# Editing an antibody against Pcc1

The target is Pcc1 from Halobacteriales, a subunit of the tRNA-modifying KEOPS complex.

Target sequence: MSRPHAATLVFDYADSTAARLVAASVEQELDDIEGDRTHATLTRSEASIEVRVTADDLTALRAGMNTWFSLVEVAESVAEV

The starting design is an antibody Fv: VH: EVQLQESGPSLVKPSQTLSLTCSVTGVGRKLYIVNWIRKFPGNKFEYMGYIVNSGSTDYNPSLKSRISFTRDTSKNQFYLKLNSVTTEDTATYYCAIDTLPIWGAGTTVTVSS VL: DVVMTQSPVSLPVSLGDQASISCRSSQSLLHSNGNSFLHWFLQKPGQSPKLLIYKASNRESGVPDRFSGSGSGTDFTFKISRVEAEDLGVYFCFQDFHDPITFGGGTKLEIK

Structure prediction before any mutation:
């Protein structure tokens, strides 16, 4: 079950705590945002997080990227980073 | 001013569960991390893992089968449970916030018959 | 796990001397953004650990400027330009770049 379109969003932070806080907030949203046409996975390492978005088509990919970019921005605001 | 204070028993018997509390005051941020760290005799520190005040946890793989973290947000308290302790779990236990700028004073736990 | 090696284990000094402590990591702590995620703290007898230096060279708020850190990647140095009596205790490095967080074995600063 592979989707033909993918993008990786990378977010860098000042320290590992910032990355951990953002990741924790984003992970809560992963369970709540299950799209029929897109899928996302989160990886945290060092002082960065990666959100890998896969989608059925380019329109769905662009929408998924915008959604996850916005969610990460909200998580950053809550973590005050 | 952020303050952390550990509390719990000073003596636990082998095979029992160690239960500790970290009380946190003065944090002005909505989201933060409480880390658990222990110091063995001989100045050896071991990072045990963390809990976010929202409930997310991460554990050192060396302890993952025996340890759990929980919290009570209404009391600003964070809890550590370590199952099936042995004398090798004798240590001073600390909690610390975020990137470890501020630690509690620690609580010393001896595991002995 | 990343092994953190401190030297010396014990450092006897006279008041007013410079003190220098080495920390070496078994893996690079250098992020592509240029920061090394190596930190230093002090534990005085009977007291809580106190963070002094973060990300190799940055002094934590309220830490006197006689304390400094340097280095990158795998080799790091902590210095006290003029040791004062209040500086007694055990100094530790630690890294939070690789999971899990790991700590050096400590350097005991002793006044002669």
């Amino acid at each position: 079950m592979s989707r033909p379109h993918a993008a990786t969003l990378v977010f860098d932070y000042a320290d590992s705590t910032a990355a951990r806080l953002v990741a924790a907030s984003v992970e809560q949203e992963l369970d709540d945002i299950e799209g029929d046409r897109t899928h996302a996975t989160l990886t945290r390492s060092e002082a960065s997080i990666e959100v890998r978005v896969t989608a059925d088509d380019l329109t769905a990919l662009r929408a998924g990227m915008n959604t996850w970019f916005s969610l990460v921005e909200v998580a950053e605001s809550v973590a005050e980073v | 001013e952020v303050q952390l204070q550990e509390s719990g028993p000073s003596l636990v018997k082998p095979s029992q569960t160690l239960s500790l509390t970290c009380s946190v005051t003065g944090v002005g941020r909505k989201l933060y991390i409480v880390n658990w760290i222990r110091k063995f005799p001989g100045n050896k520190f071991e990072y045990m893992g963390y809990i976010v005040n929202s409930g997310s946890t991460d554990y050192n793989p060396s302890l993952k089968s025996r340890i759990s973290f929980t919290r009570d947000t209404s009391k600003n308290q964070f809890y550590l449970k370590l199952n099936s302790v042995t004398t090798e779990d004798t240590a001073t236990y600390y909690c610390a916030i975020d990137t470890l700028p501020i630690w509690g004073a620690g609580t010393t736990v001896t595991v002995s018959s | 796990d990343v092994v953190m090696t401190q030297s010396p284990v014990s450092l006897p000094v006279s008041l007013g001397d410079q003190a220098s402590i080495s920390c070496r990591s078994s893996q690079s702590l250098l992020h592509s953004n240029g920061n090394s995620f190596l930190h230093w703290f002090l534990q005085k007898p009977g007291q809580s650990p106190k963070l002094l230096i973060y990300k190799a060279s940055n002094r934590e708020s309220g830490v006197p400027d006689r304390f400094s850190g340097s280095g990158s990647g795998t080799d790091f140095t902590f210095k006290i330009s003029r040791v004062e009596a209040e500086d007694l205790g055990v100094y530790f490095c630690f890294q939070d770049f690789h999971d899990p967080i790991t700590f050096g074995g400590g350097t005991k600063l002793e006044i002669k």

Residues marked HC or LC belong to the antibody's heavy or light chain, and unmarked ones to the target. Numbering is sequential along each chain. Every structure and outcome here is computed, not measured.

The heavy chain lies along a target helix, with HC Ile33 against Thr17, Arg20 and Leu21. The light chain covers the loops around Ala14 and Glu46, and LC Asp99 forms salt bridges with Arg20 and Arg44. Each mutant is made from, and compared with, the template: the best design so far.

## Tryptophan in place of LC Phe37

LC Phe37, in CDR-L1, rests against Ala14, Asp15 and Ala47. Is predicted binding stronger or weaker with tryptophan here?

Weaker. The mutant has no reliable pose, perhaps because the larger ring cannot fit against these loops.

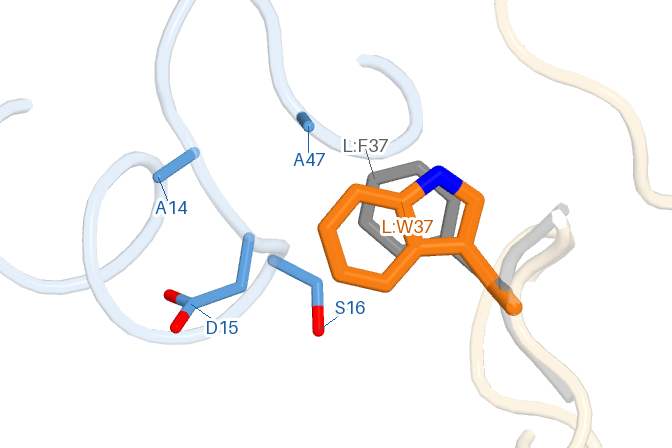
Tryptophan in place of LC Phe37 near Ala14, Asp15 and Ala47, with the old side chain gray, the new one orange and target residues blue. Only one of the repeated predictions is pictured each time, with dashes for its possible hydrogen bonds; the text follows the consensus of the predictions, so the two can differ.

## Leucine in place of HC Tyr50

HC Tyr50, in CDR-H2, lies against Arg20. Would the leucine mutant be expected to bind better or worse than the template?

Worse, and its placement is uncertain. An aromatic ring suits arginine's flat, charged end, and leucine probably cannot stand in for it.

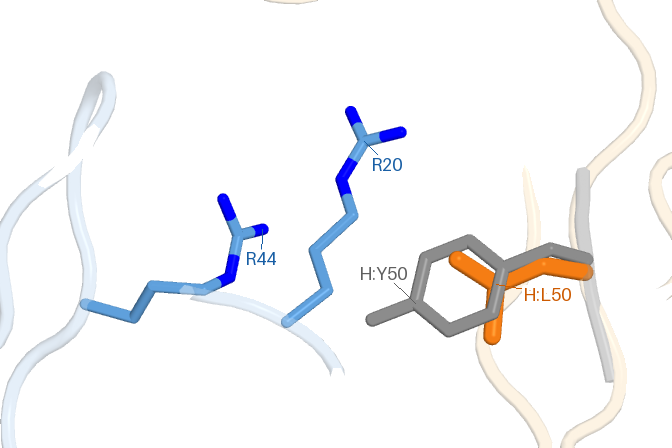
Leucine in place of HC Tyr50, laid onto the template's pose beside Arg20 and Arg44.

## Arginine in place of LC Lys55

LC Lys55, in CDR-L2, hydrogen-bonds to the backbone of Ala14. Does arginine bring stronger predicted binding?

No, it about matches the template. Arginine only grazes Ala14 and Asp15, while LC His31 reaches Ala47 and LC Asn33 bonds to the Tyr13 backbone. These gains may offset the lost bond.

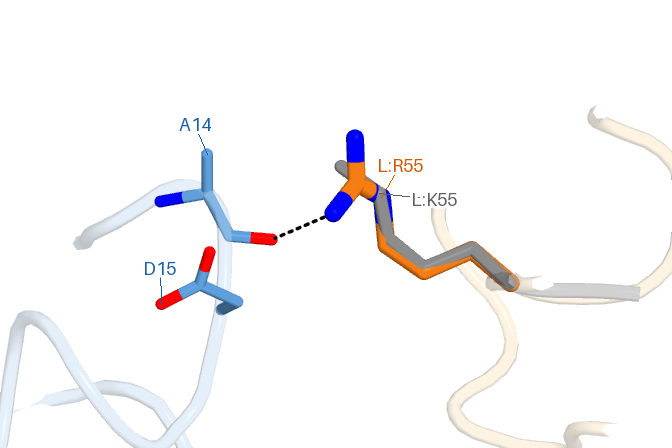
Arginine in place of LC Lys55, with Ala14 and Asp15.

## Arginine in place of HC Tyr50, valine in place of HC Thr99

HC Tyr50 contacts Arg20. HC Thr99, in CDR-H3, touches Asp15 and Thr17, with a backbone hydrogen bond to the latter. Would these edits together hurt the modelled grip?

Yes, severely, and no dependable pose emerges. Arginine may repel Arg20, and valine lacks threonine's hydroxyl, but their effects cannot be separated.

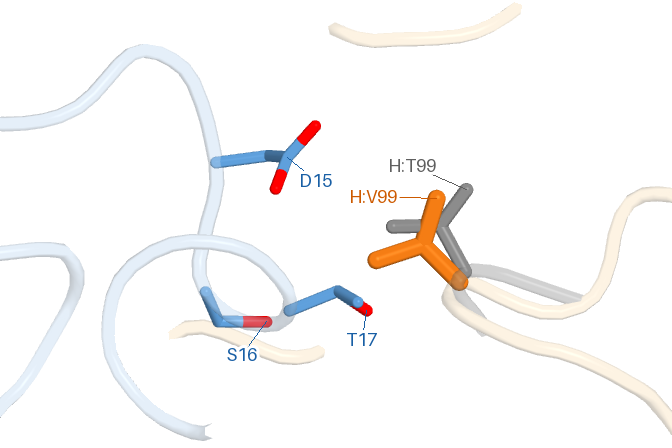
Valine in place of HC Thr99, laid onto the template's pose near Asp15, Ser16 and Thr17.

## Isoleucine in place of HC Ser56

HC Ser56, in CDR-H2, just brushes Ala24. Is computed binding stronger or weaker with isoleucine?

Neither; it is about equal. Isoleucine settles against Ala24 and Gln28, but extra contact this far along the helix seems to add little. Serine stays.

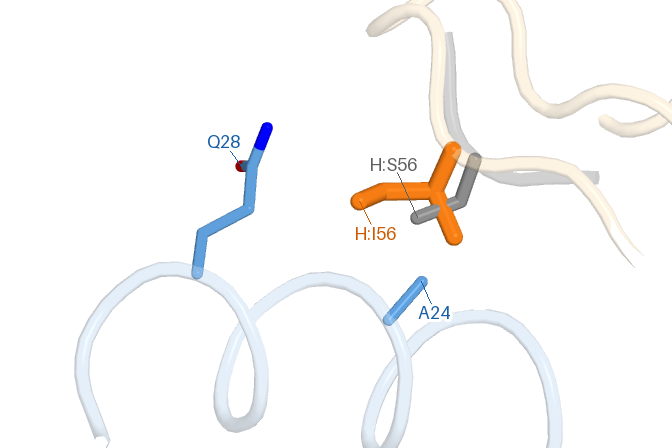
Isoleucine in place of HC Ser56, with Ala24 and Gln28.

## Leucine in place of HC Val52

HC Val52, in CDR-H2, lightly touches Leu21 and Ala24. Is the leucine mutant predicted to bind better or worse?

Far worse, with no trustworthy pose. The longer side chain may crowd the helix or disturb its own loop.

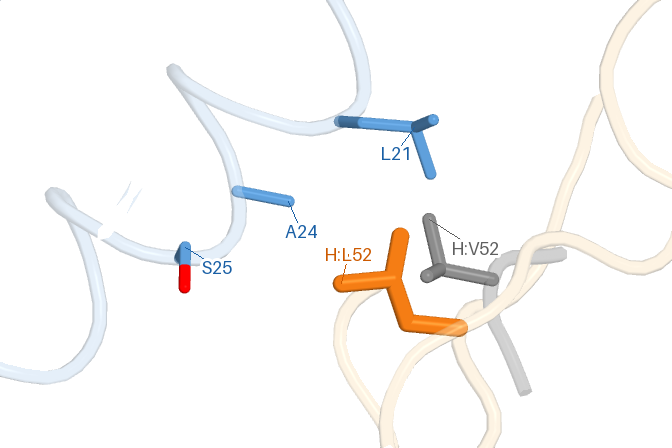
Leucine in place of HC Val52, with Leu21, Ala24 and Ser25.

## Methionine in place of LC Lys55, leucine in place of LC Phe97

LC Lys55 bonds to the Ala14 backbone, and LC Phe97, in CDR-L3, leans on Glu46. Does this pair of edits strengthen predicted binding?

Yes, and the mutant becomes the template. Methionine lies against Asp15, while leucine keeps the Glu46 contact and adds a backbone-to-backbone hydrogen bond with it. HC Ser56 closes on Ala24. Meanwhile LC Phe37 leaves Ala14, and backbone bonds from HC Asp98 to Thr17 and LC Asp96 to Ser16 drop out. The flexible nonpolar side chains may seat the loops better, though neither edit can be credited alone.

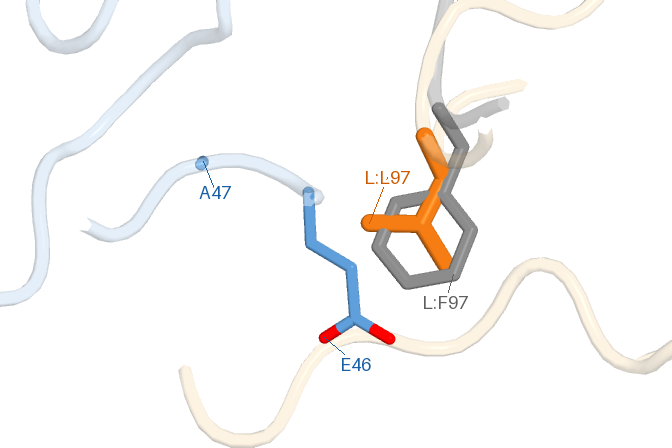
Leucine in place of LC Phe97, with Glu46 and Ala47.

## Leucine in place of HC Ile33

HC Ile33, in CDR-H1, sits against Thr17, Arg20 and Leu21. Would leucine hurt the modelled grip?

No, it improves it, and the edit is carried forward. Leucine touches the same residues, while HC Leu31 shifts from Val78 to Ala79. With size unchanged, branching farther from the backbone probably suits the helix surface better.

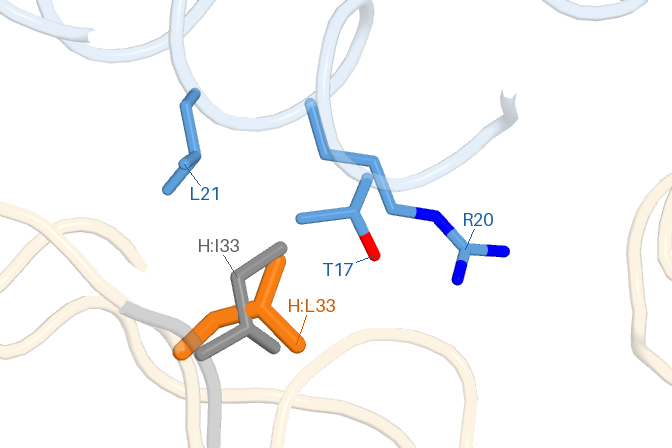
Leucine in place of HC Ile33, with Thr17, Arg20 and Leu21.

## Phenylalanine in place of HC Leu33

HC Leu33 now covers Thr17, Arg20 and Leu21. Is predicted binding stronger or weaker with phenylalanine?

Much weaker, and the pose becomes unreliable. A space that takes isoleucine or leucine is probably too tight for a rigid ring.

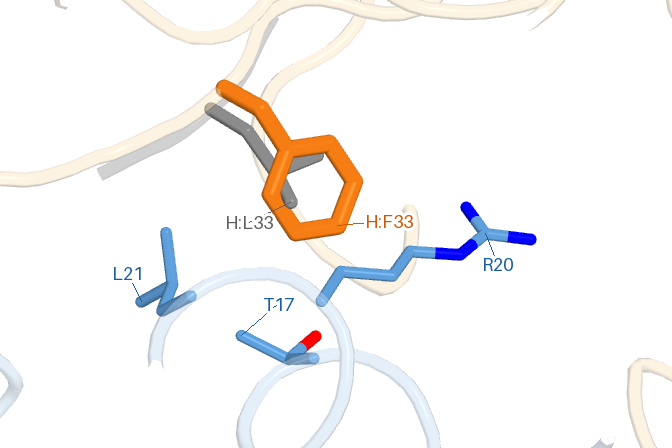
Phenylalanine in place of HC Leu33, with Thr17, Arg20 and Leu21.

## Aspartate in place of LC Ser32

LC Ser32, in CDR-L1, skims Asp12 on a target strand. Would the aspartate mutant be expected to bind better or worse?

Worse. Aspartate keeps no consistent contact with the target, plausibly because Asp12 repels its negative charge.

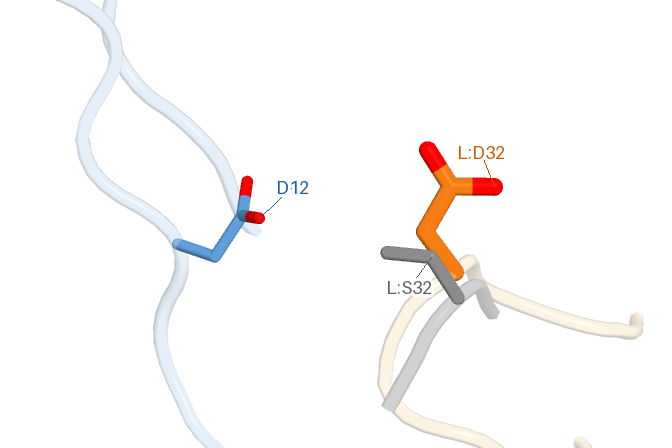
Aspartate in place of LC Ser32, with Asp12.

## Asparagine in place of LC His98

LC His98, in CDR-L3, rests on Glu46. Does asparagine bring stronger computed binding?

No, it is about the same, and histidine stays. Asparagine hardly reaches Glu46, suggesting that this contact contributes little.

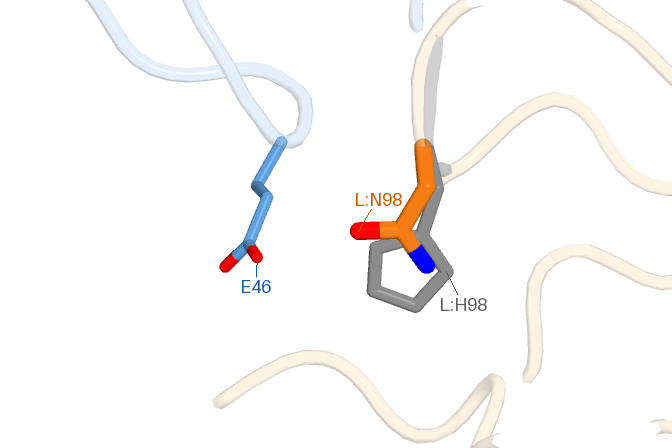
Asparagine in place of LC His98, with Glu46.

## Phenylalanine in place of LC His31

LC His31, in CDR-L1, touches Asp12 and hydrogen-bonds to the Glu46 backbone. Would phenylalanine hurt the predicted grip?

No, it improves it, giving a new template. The ring spreads across Asp12, Glu46 and Ala47. Histidine's bond goes, as do those from LC Asn33 to the Tyr13 backbone and between the backbones of LC Leu97 and Glu46. Broader nonpolar contact apparently outweighs these losses.

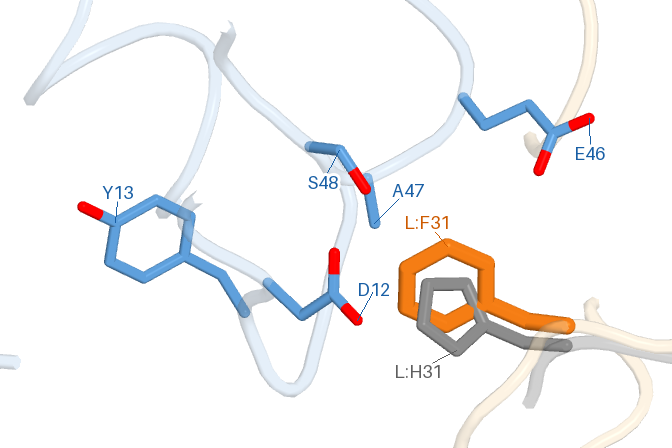
Phenylalanine in place of LC His31, with Asp12, Glu46 and Ala47.

## Tyrosine in place of LC Phe37

LC Phe37 now contacts Asp15 and Ala47. Is modelled binding stronger or weaker with tyrosine?

Much weaker. Tyrosine keeps both contacts and hydrogen-bonds to the backbones of Tyr13 and Ala14. LC Asp96 gains a backbone bond to Ser16, while LC Ser32 loses its bond to Asp12. The contacts do not explain so large a drop, though the tryptophan mutant also suggests that room is limited here.

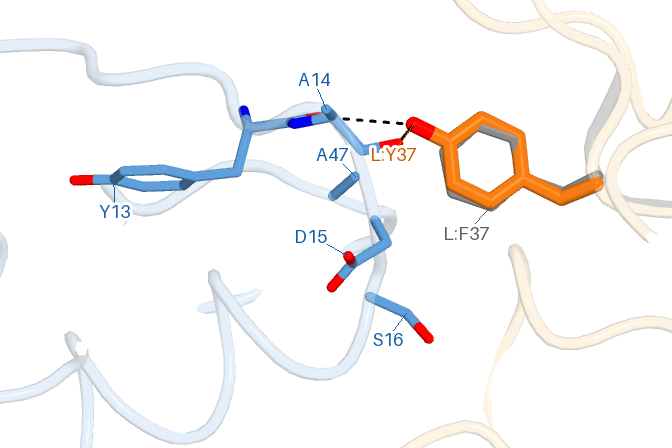
Tyrosine in place of LC Phe37, with Tyr13, Ala14, Asp15 and Ala47.

## Aspartate in place of HC Lys30

HC Lys30, in CDR-H1, grazes Glu80 near the target's end. Is the aspartate mutant predicted to bind better or worse?

Neither; it is about the same, and lysine stays. Aspartate also just grazes Glu80, so this edge is probably too exposed for a charge reversal to matter.

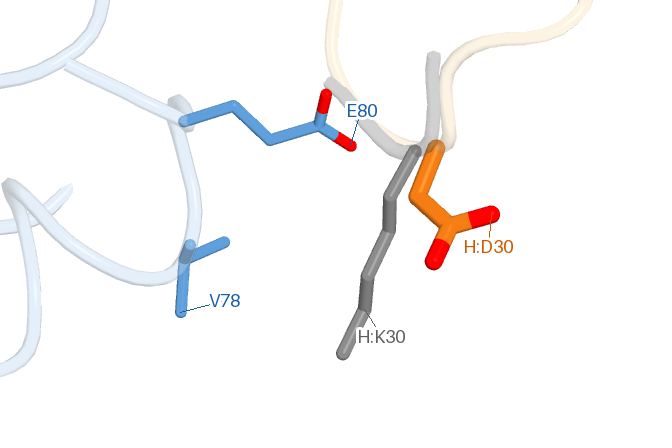
Aspartate in place of HC Lys30, with Val78 and Glu80.

## Serine in place of HC Gly28

HC Gly28, in CDR-H1, makes no lasting contact with the target. Does serine strengthen predicted binding?

No, it roughly matches the template, which keeps glycine. Serine also stays clear of the target, and the loop seems to tolerate it.

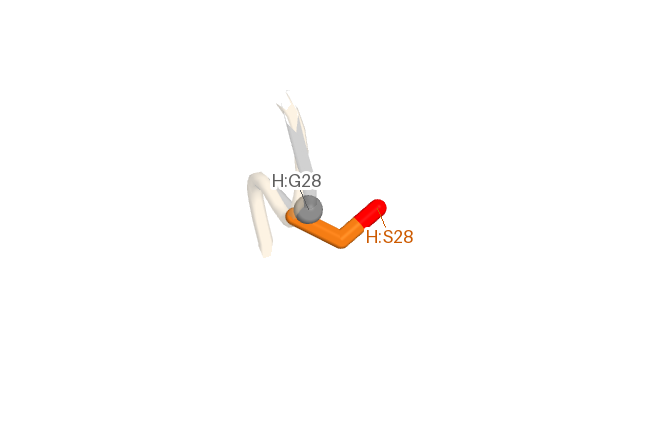
Serine in place of HC Gly28, with no target residue close enough to draw.

## Tyrosine in place of LC Asp96

LC Asp96, in CDR-L3, sits against Ser16 and hydrogen-bonds to it. Would tyrosine hurt the computed grip?

Yes, it weakens it. Tyrosine touches Ser16 and Arg20, with a backbone bond to Ser16 and hydrogen bonds to Thr17 and Arg20. HC Thr99 gains a bond to Thr17 but no longer nestles against it or Asp15, and HC Asp98 loses its backbone bond to Thr17. The bulky ring seems to displace CDR-H3.

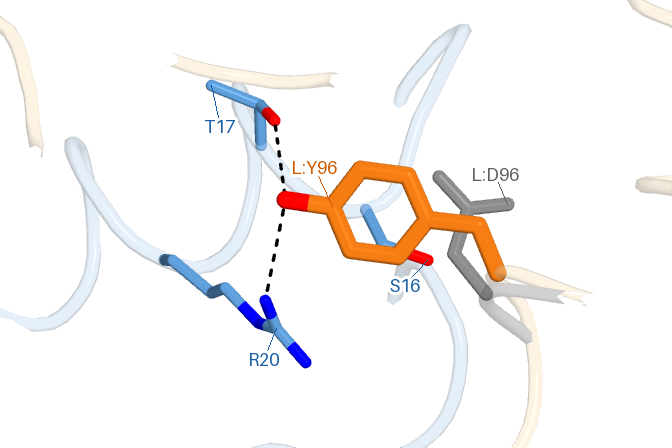
Tyrosine in place of LC Asp96, with Ser16, Thr17 and Arg20.

## Serine in place of HC Asp98

HC Asp98, in CDR-H3, lies against Thr17 and makes a backbone hydrogen bond with it. Is predicted binding stronger or weaker with serine?

Weaker. Serine scarcely meets Thr17, HC Thr99 leaves Asp15, and LC Asp96 trades its Ser16 bond for one involving backbone. Aspartate may hold these loops in place at the start of the helix, where negative charge is often favorable.

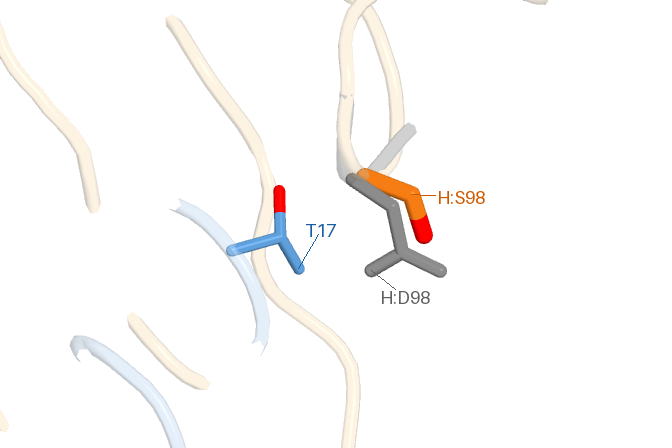
Serine in place of HC Asp98, with Thr17.

## Glycine in place of LC Asp99

LC Asp99, in CDR-L3, forms salt bridges with Arg20 and Arg44. Would the glycine mutant be expected to bind better or worse?

Worse. Glycine holds no stable contact. HC Tyr50 gains a hydrogen bond to Arg44 and HC Val52 meets Ala24, but these apparently cannot replace the charge pairing.

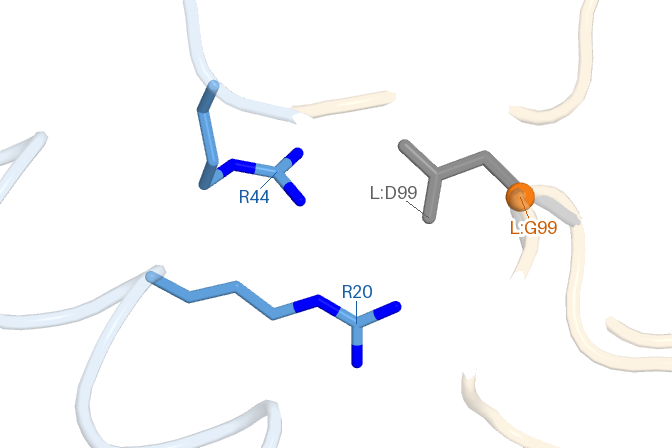
Glycine in place of LC Asp99, with Arg20 and Arg44.

## The final design and what Pcc1 asks of a binder

The best design carries HC Leu33, LC Phe31, LC Met55 and LC Leu97. It is predicted to bind far better than the start, with a confidently modelled interface.

Final sequence: VH: EVQLQESGPSLVKPSQTLSLTCSVTGVGRKLYLVNWIRKFPGNKFEYMGYIVNSGSTDYNPSLKSRISFTRDTSKNQFYLKLNSVTTEDTATYYCAIDTLPIWGAGTTVTVSS VL: DVVMTQSPVSLPVSLGDQASISCRSSQSLLFSNGNSFLHWFLQKPGQSPKLLIYMASNRESGVPDRFSGSGSGTDFTFKISRVEAEDLGVYFCFQDLHDPITFGGGTKLEIK

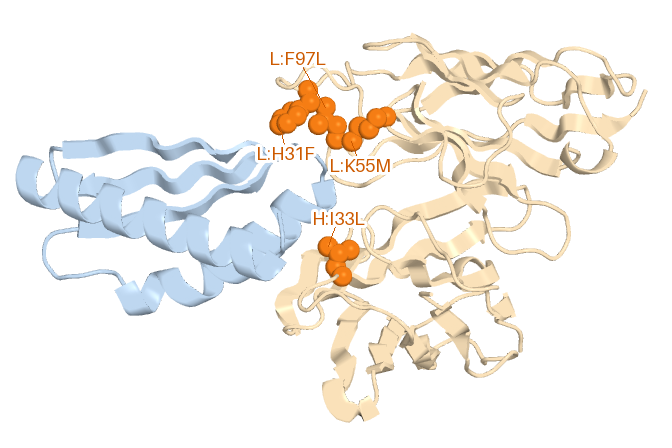
The whole final complex, with the target pale blue, the binder pale orange and side chains that differ from the start as orange spheres.

Along the helix, the predictions favor closely fitted side chains: leucine at HC 33 against Thr17, Arg20 and Leu21, valine at HC 52 against Leu21, and tyrosine at HC 50 against Arg20. They also favor aspartate at LC 96 for Ser16, at HC 98 for Thr17, and at LC 99 for Arg20 and Arg44.

Over the target's loops they favor nonpolar cover, even beside acidic residues: phenylalanine at LC 31 and LC 37, and the jointly tested LC Met55 and LC Leu97. The edits tried at HC 28, HC 30, HC 56 and LC 98 make little difference.

They count against extra bulk at HC 33, HC 52, LC 37 and LC 96, and against negative charge at LC 32 beside Asp12. In these models, a good fit seems to matter more than added hydrogen bonds.